User: The target is the osmotically inducible protein OsmC, from the Terrabacteria group.

Target sequence: MSIAERTTQTTWDGPLGSGEGKLSQGSSGALDGLPLTWASRTEQPGGKTSPEELAAAAHSSCFAMALALKLGENDTPPQRLDVTATVTLDAVDGVPTITTSRLKVRARVVGMGDEAFAAVVGQAAALCPISRLFAGATISVDAELDESETARSAG

Starting minibinder: GKRYILEMEFPEVDGEKRLRLTLTLIRHDHDDDHGHDHESTETAFLPADASADEVARVTREFARRLQ

Predicted structure:
Amino acid sequence: MSIAERTTQTTWDGPLGSGEGKLSQGSSGALDGLPLTWASRTEQPGGKTSPEELAAAAHSSCFAMALALKLGENDTPPQRLDVTATVTLDAVDGVPTITTSRLKVRARVVGMGDEAFAAVVGQAAALCPISRLFAGATISVDAELDESETARSAG
Amino acid sequence: GKRYILEMEFPEVDGEKRLRLTLTLIRHDHDDDHGHDHESTETAFLPADASADEVARVTREFARRLQ
Repeated sequence: MSIAERTTQTTWDGPLGSGEGKLSQGSSGALDGLPLTWASRTEQPGGKTSPEELAAAAHSSCFAMALALKLGENDTPPQRLDVTATVTLDAVDGVPTITTSRLKVRARVVGMGDEAFAAVVGQAAALCPISRLFAGATISVDAELDESETARSAG
Repeated sequence: GKRYILEMEFPEVDGEKRLRLTLTLIRHDHDDDHGHDHESTETAFLPADASADEVARVTREFARRLQ
């Protein structure tokens, strides 16, 4: 039984090097109108997106949800999660390949010890469906508990 | 503070994919020397399809050892 289905379309006009693409007809419409070019993927973003940026968006949001779920199941729901994903496109034996997705996480959570936090991060990393989509790539999660006034401060 | 870097890699060993799970603990020295963090690392191989519960269990054990 499926949990969810979501659709989007990319329309591409012209040749790869000088043409342009646009996302459209998404299930929510939230991504519609986002432009893409070969240059925005391989050179500079320039206010446009790329498959790697979209994959990073998918990974960061999926991980945030997985982490929020597991923190909640541990009775330490998050007050705030800041999750950054950086997806790298490189050449492997001359073939363009996504080689890494690096997550950086700052979590504000009250009453959580370091061992419990490490376990929940591991669980979220393994649970996250987008992490599993990156099979064959290196996934890293650089995770830190926030030292705000509502959390136990060490320094 | 403490910072963990969890790495999940899927190398092939003799044609079989494995999960190499690595946890690195980075301690920020609370003394005033910002030139060095203290790092310690645990690593292990798991089945490539290890469950979230198994990864969590191993990660917790790593964190305990690194204390």

Advisor: All structures and outcomes here are computed predictions, not experimental measurements.

User: The first mutant changes the binder's Tyr4 to Gln, Leu6 to Pro and Glu7 to Lys, all in its first strand. On the target, Tyr4 contacts Asp114 and Ala118, Leu6 contacts Val121, and Glu7 grazes Ile139 and Ser140. The backbones of Tyr4 and Leu6 also hydrogen-bond to the target's Ala143 and Val141. Would this be expected to raise or lower binding?

Advisor: Lower it, most likely. The binder shifts pose and loses both backbone pairings. Proline has no amide hydrogen to donate, so it plausibly disrupts the pairing of binder and target strands. The starting design remains the template for further substitutions.

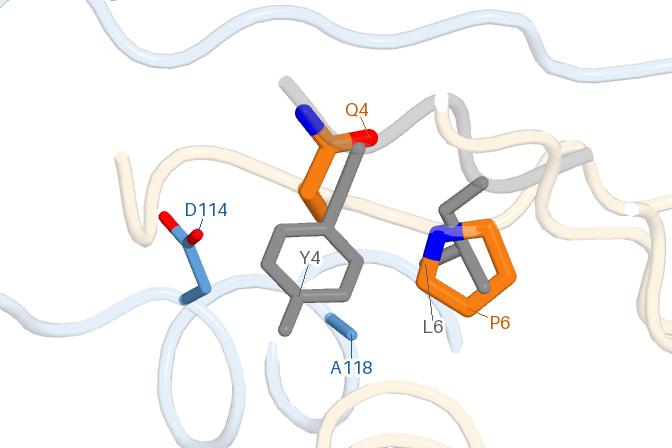
Tyr4 to Gln and Leu6 to Pro near Asp114 and Ala118, with the old binder laid onto the new pose, old side chains gray, new ones orange and target residues blue. Each close-up shows one of several predicted models, with close polar atoms joined by dashes; only those that persist from model to model count as bonds in the text.

User: Say what Tyr4 to Val, Glu9 to Lys and Thr22 to Ile do to the interaction. Glu9 rests on the target's Thr138, while Thr22 has no lasting partner.

Advisor: They are predicted to loosen it. Val4 keeps the backbone pairing and meets the target's Phe117 and Ala118, but Lys9 only brushes Thr138. In the binder's helix, Asp53 and Thr59 lose contacts. No single cause stands out.

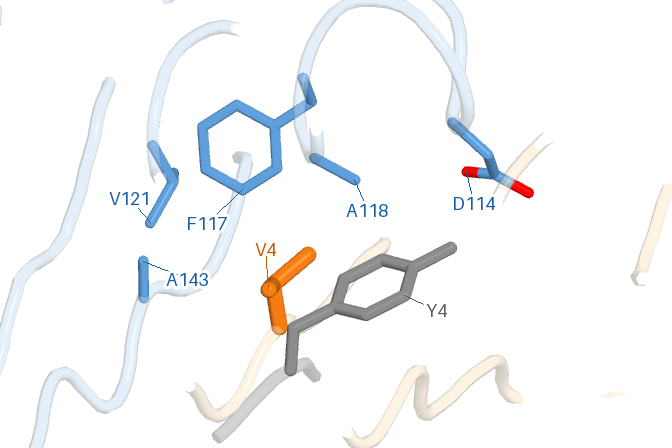
Tyr4 to Val, with the target's Asp114, Phe117, Ala118 and Val121.

User: With Lys2 to Gly, Leu6 to Gly and Val55 to Ser, is predicted binding tightened or loosened? Lys2 forms a salt bridge with the target's Asp114, Leu6 covers Val121, and Val55, in the binder's helix, lies against Gly122 and Ala126.

Advisor: Loosened, by the look of the prediction. Gly6 still pairs with Val141, but the salt bridge is gone and Ser55 hardly reaches Ala126. Backbone bonds probably cannot make up for the missing side chains.

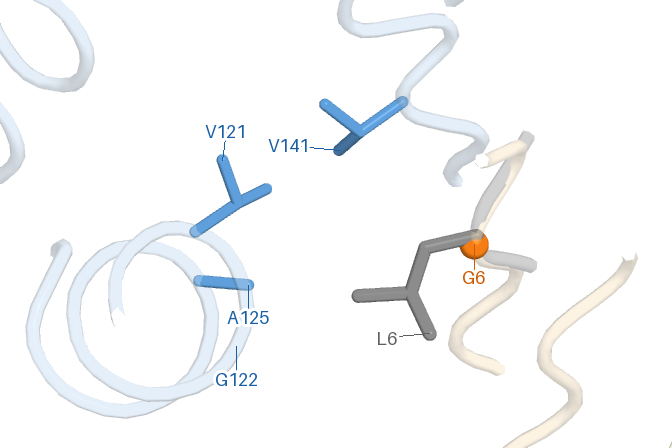
Leu6 to Gly, with the target's Val121, Gly122, Ala125 and Val141.

User: Does modelled binding survive Tyr4 to Val, Ala56 to Met and Arg65 to Leu intact? Ala56 touches the target's Gln123, and Arg65 makes no steady contact.

Advisor: Yes, it is predicted to stay about level, so the template is unchanged. Val4 nestles against the target's Phe117, Ala118 and Val121, and Met56 reaches Lys70, Gln123, Ala126 and Leu127. Losses elsewhere, including Asp53's hydrogen bond to Gln123, may offset this.

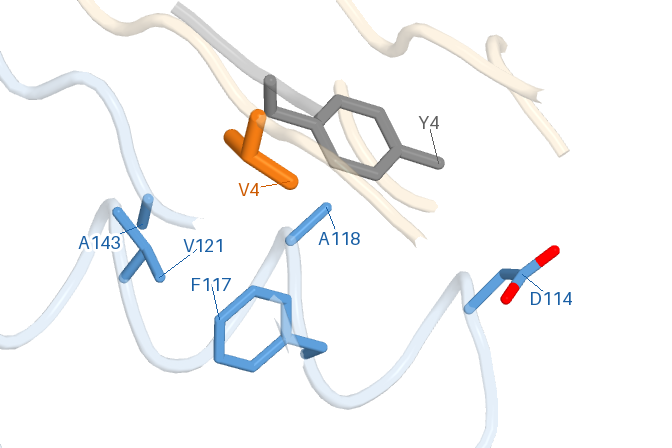
Tyr4 to Val, beside the target's Phe117, Ala118, Val121 and Ala143.

User: Is a mutant with Leu6 to Ile, Thr59 to Ser and Arg64 to Asn predicted to bind worse? Leu6 sits on the target's Val121, Thr59 on Ala118, Ala119 and Gly122, and Arg64 on Glu115.

Advisor: Yes, worse in the prediction. Ile6 and Asn64 keep their partners, but Ser59 only skims the target's helix. That surface of small residues probably needs the binder to supply the bulk.

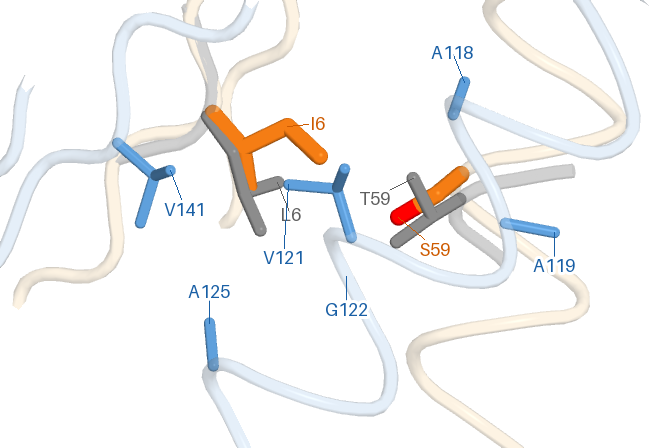
Leu6 to Ile and Thr59 to Ser, with the target's Ala118, Ala119, Val121 and Gly122.

User: Would Lys2 to Glu, Arg3 to His and Asp53 to Leu be expected to raise or lower binding? Lys2 and Arg3 form salt bridges with the target's Asp114 and Asp142, and Asp53 hydrogen-bonds to Gln123.

Advisor: Lower it, most likely, and no reliable pose emerges. Trading positive charges for an acid and a mostly neutral histidine probably suits this acidic patch poorly.

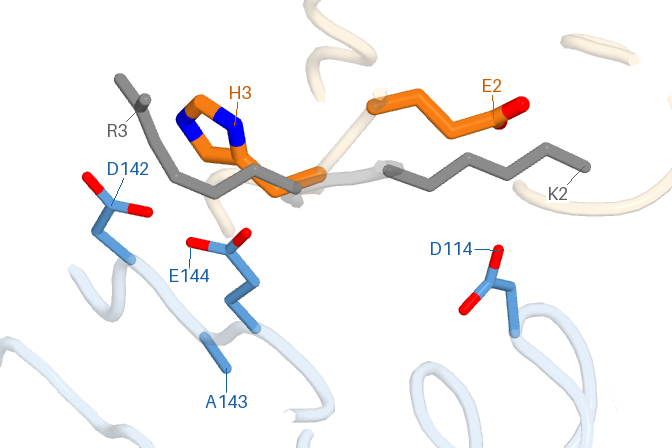
Arg3 to His and Lys2 to Glu, near the target's Asp114, Asp142 and Glu144.

User: Say what Arg3 to Val, Glu7 to Asp and Met8 to Tyr do. Arg3 touches the target's Asp142 and Glu144, Glu7 grazes Ile139 and Ser140, and Met8 rests on Ala125 while its backbone pairs with Ile139.

Advisor: They are predicted to loosen the interaction greatly, leaving the binder's placement uncertain. Valine cannot form Arg3's salt bridge, and a rigid ring may not fit where flexible methionine does.

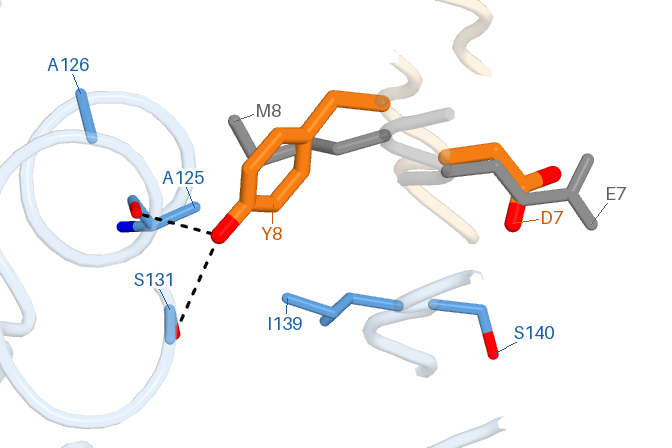
Met8 to Tyr and Glu7 to Asp, near the target's Ala125, Ile139 and Ser140.

User: With Ile5 to Tyr, Met8 to Thr and Asp53 to Ala, is computed binding tightened or loosened? The old residues touch the target's Asp142, Ala125 and Gln123, respectively.

Advisor: Loosened, according to the prediction. Tyr5 adds contact with Ser140, but Ala53 loses Gln123, and Thr8 keeps only its backbone pairing. Threonine seems too short to reach Ala125.

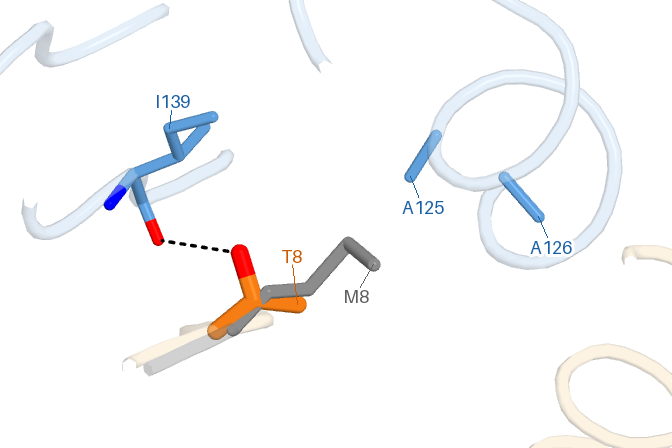
Met8 to Thr, with the target's Ala125, Ala126 and Ile139.

User: Does modelled binding survive Leu6 to Val, Ile26 to Val and Ala56 to Met intact? Leu6 contacts the target's Val121 and Ala56 its Gln123, while Ile26 has no steady partner.

Advisor: Yes, and it is predicted to improve. Val6 keeps the Val141 pairing and now touches Gly122, while Met56 spans Ala119 and Gln123. Valine's preference for strands and methionine's reach may both help, though Met56 also appears in an earlier mutant with no net gain. All three substitutions enter the template.

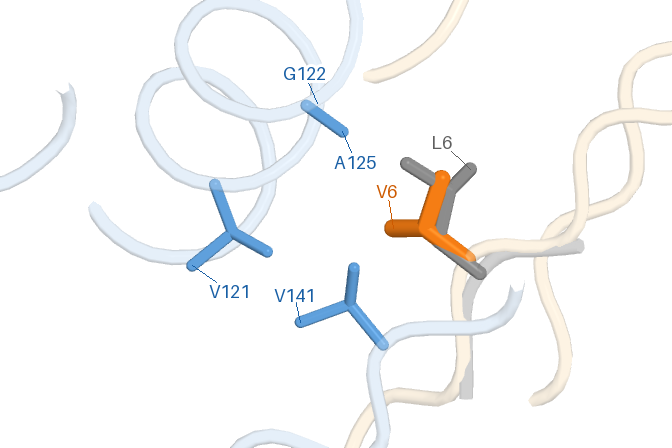
Leu6 to Val, with the target's Val121, Gly122, Ala125 and Val141.

User: Is the new template expected to bind worse with Lys2 to Tyr, Ile5 to Met and Glu7 to Ser? Lys2 bridges to the target's Asp114, Ile5 touches Asp142, and Glu7 skims Thr138 through Ser140.

Advisor: Yes, far worse by prediction, with no dependable pose. Losing the charge at position 2 may matter, as may replacing the strand-friendly Ile5.

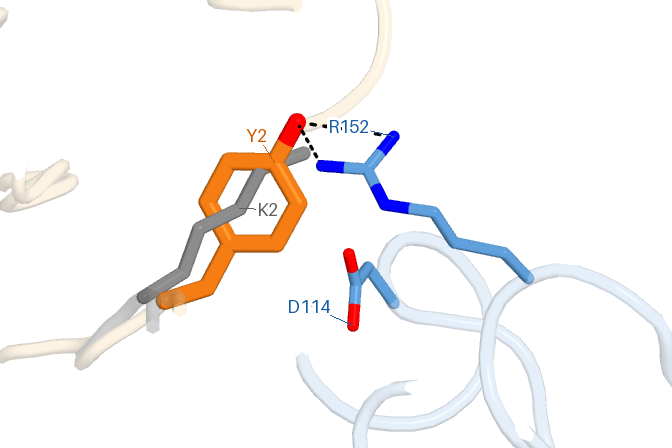
Lys2 to Tyr, with the target's Asp114 and Arg152.

User: Would Tyr4 to Leu, Val55 to Phe and Arg64 to Pro be predicted to raise or lower binding? Tyr4 contacts the target's Asp114 and Ala118, Val55 its Gly122 and Ala126, and Arg64 its Glu115.

Advisor: Lower it sharply, most likely. The predicted pose is too uncertain to read contacts from. Proline may break the binder's helix, though the other substitutions could contribute.

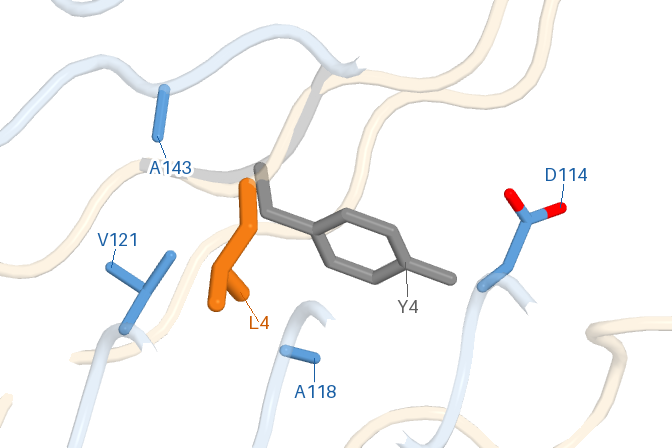
Tyr4 to Leu, with the target's Asp114, Ala118, Val121 and Ala143.

User: Say what Tyr4 to His, Arg60 to Ile and Gln67 to Thr do. Tyr4 has the same partners, Arg60 lies on the target's Glu115 and Ala119, and the terminal Gln67 brushes Asp114.

Advisor: They are expected to loosen the interaction severely, and the binder finds no convincing placement. Histidine may be too polar beside Ala118, and isoleucine removes a positive charge near Glu115.

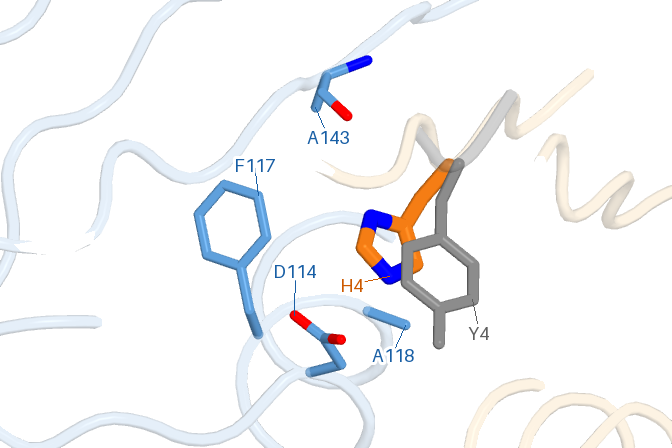
Tyr4 to His, with the target's Asp114, Phe117, Ala118 and Ala143.

User: With Val6 to Ala, Arg60 to Val and Arg64 to Gln, is predicted binding tightened or loosened? Val6 touches the target's Gly122, and both arginines touch Glu115.

Advisor: Much loosened, the prediction suggests, again without a trustworthy pose. Alanine probably underfills position 6, and the binder's helix gives up positive charge facing an acidic residue.

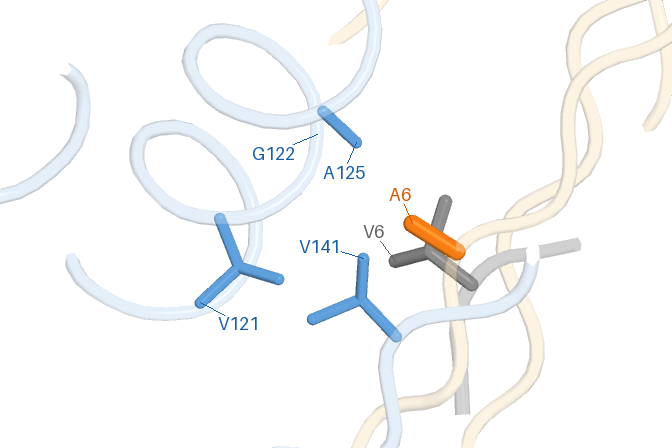
Val6 to Ala, with the target's Val121, Gly122, Ala125 and Val141.

User: Does computed binding survive Tyr4 to Val, Val55 to Gln and Thr59 to Phe intact? Tyr4 contacts the target's Asp114 and Ala118, Val55 its Gly122 and Ala126, and Thr59 its Ala118, Ala119 and Gly122.

Advisor: Yes, and predicted binding improves greatly. Val4 fits against Phe117, Ala118 and Val121, Gln55 touches Ala126, and Phe59 lies across Gly122 and Ala126. Glycine's missing side chain plausibly leaves room for the ring. Earlier mutants with Val4 bring no gain, so the helix substitutions or the combination probably matter. This becomes the template.

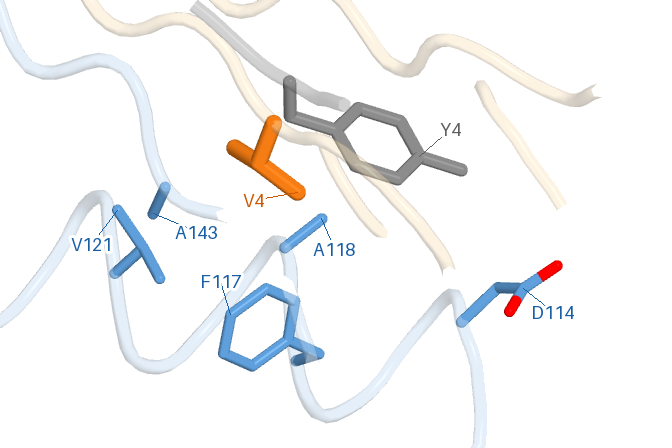
Tyr4 to Val, among the target's Asp114, Phe117, Ala118, Val121 and Ala143.

User: Is it expected to bind worse with Met8 to Trp, Glu9 to Gln and Arg64 to Asn? Met8 contacts the target's Ala125 and Ile139, Glu9 rests on Thr138, and Arg64 now only grazes Glu115.

Advisor: Yes, it is predicted to be far worse. Trp8 keeps methionine's partners, but Gln9 hardly touches Thr138 and Asn64 loses Glu115. Val6 also loses its packing against Val121 and Val141, and Met56 against Leu127, suggesting that the bulky ring wedges the surfaces apart.

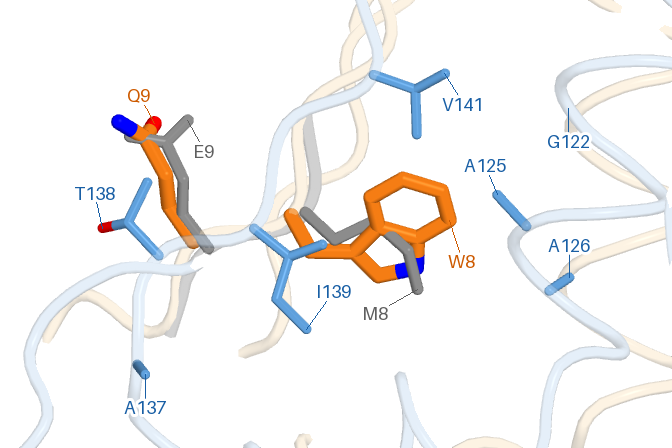
Met8 to Trp and Glu9 to Gln, with the target's Ala125, Thr138 and Ile139.

User: Would Lys2 to Arg, Ile5 to Leu and Glu9 to Lys be expected to raise or lower binding? Lys2 touches the target's Asp114 and pairs with the Leu145 backbone, Ile5 skims Val141 and Asp142, and Glu9 contacts Thr138.

Advisor: Neither; they would likely leave it unchanged, so the template stays. Arg2 forms salt bridges with Asp114 and Glu147 and hydrogen-bonds to the Met112 backbone. Leu5 rests on Asp142 and Lys9 on Thr138. The added polar bonds may merely replace bonds to water.

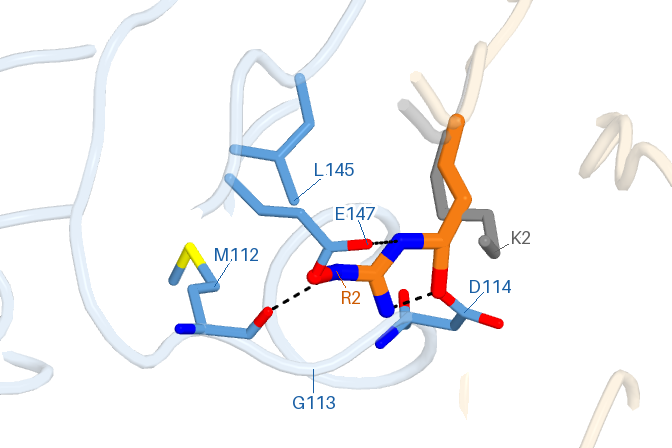
Lys2 to Arg, with the target's Met112, Asp114, Leu145 and Glu147.

User: Say what Lys2 to Arg and Ile5 to Leu do alongside Glu39 to Arg, a position in the binder's third strand with no steady target contact.

Advisor: Nothing notable; the predicted interaction holds. Arg2 again bridges to the target's Asp114 and Leu5 touches Asp142. Arg39 finds no partner, which probably explains why reversing its charge matters little.

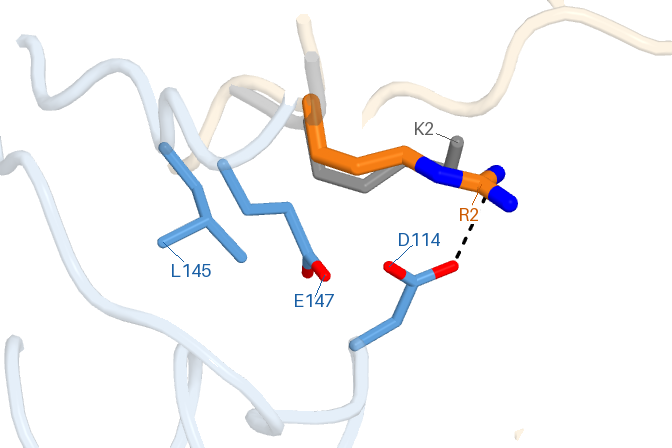
Lys2 to Arg, with the target's Asp114, Leu145 and Glu147.

User: With the same pair plus Ser40 to Arg, also without a target partner, is modelled binding tightened or loosened?

Advisor: Seemingly neither, in the prediction. Arg2 engages the target's Asp114 and Met112, while Arg40 makes no lasting contact. Lysine and arginine appear interchangeable at position 2, and the template stands.

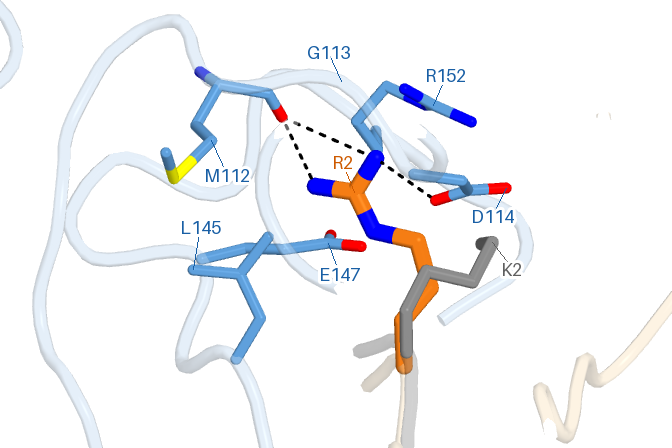
Lys2 to Arg, with the target's Met112, Asp114, Leu145 and Arg152.

User: Does computed binding survive Val6 to Ile, Arg60 to Lys and Gln67 to Asn intact? Val6 contacts the target's Val121 and Val141, Arg60 brushes Ala119 and Gln123, and Gln67 touches Glu115.

Advisor: Yes, it is predicted to be intact, without improving. Ile6 contacts Gly122 and Val141, Lys60 stays peripheral, and Asn67 touches Asp114 and Glu115. Each substitution preserves the side chain's character, which probably explains the tolerance.

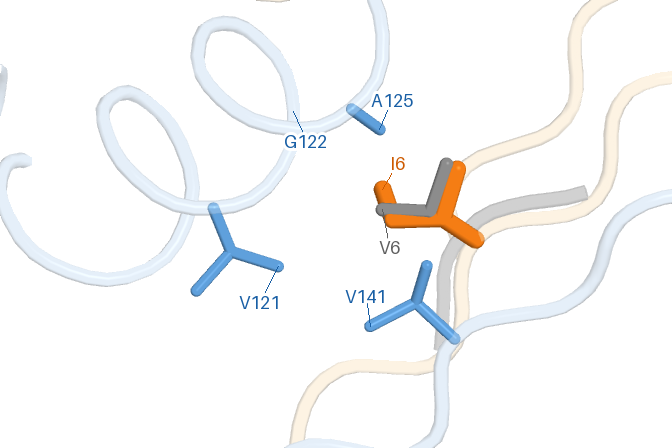
Val6 to Ile, with the target's Val121, Gly122, Ala125 and Val141.

User: Which design is best overall, and what does this target want from a binder?

Advisor: The best is the current template, carrying Tyr4 to Val, Leu6 to Val, Ile26 to Val, Val55 to Gln, Ala56 to Met and Thr59 to Phe. It is predicted to bind far better than the start, with a confidently modelled interface.

Its sequence: GKRVIVEMEFPEVDGEKRLRLTLTLVRHDHDDDHGHDHESTETAFLPADASADEQMRVFREFARRLQ

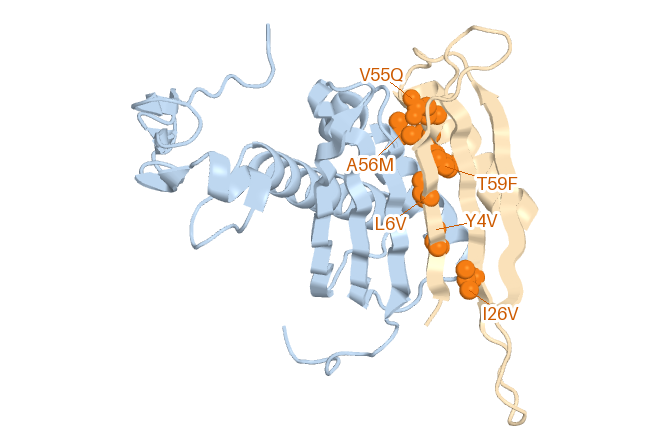
The whole final complex, with the target pale blue, the binder pale orange and the side chains that differ from the start as orange spheres.

The predictions favor a binder strand whose positions 2, 4, 6 and 8 pair backbones with the target's Leu145, Ala143, Val141 and Ile139. They favor compact, nonpolar side chains beside the target's helix, with valine at 4 and valine or isoleucine at 6, and a flexible methionine at 8 against Ala125. Lysine or arginine at 2 and arginine at 3 suit the acidic Asp114 and Asp142.

On the binder's helix, they favor Phe59 over the target's Gly122 and Ala126, flanked by Gln55 and by Met56, which reaches Gln123 and Leu127.

They disfavor proline in the strand or helix, glycine or alanine at 6, aromatic or short side chains at 8, serine at 55 or 59, and loss of positive charge at 2, 3, 60 or 64. Because the substitutions come in groups, each of these preferences is an inference.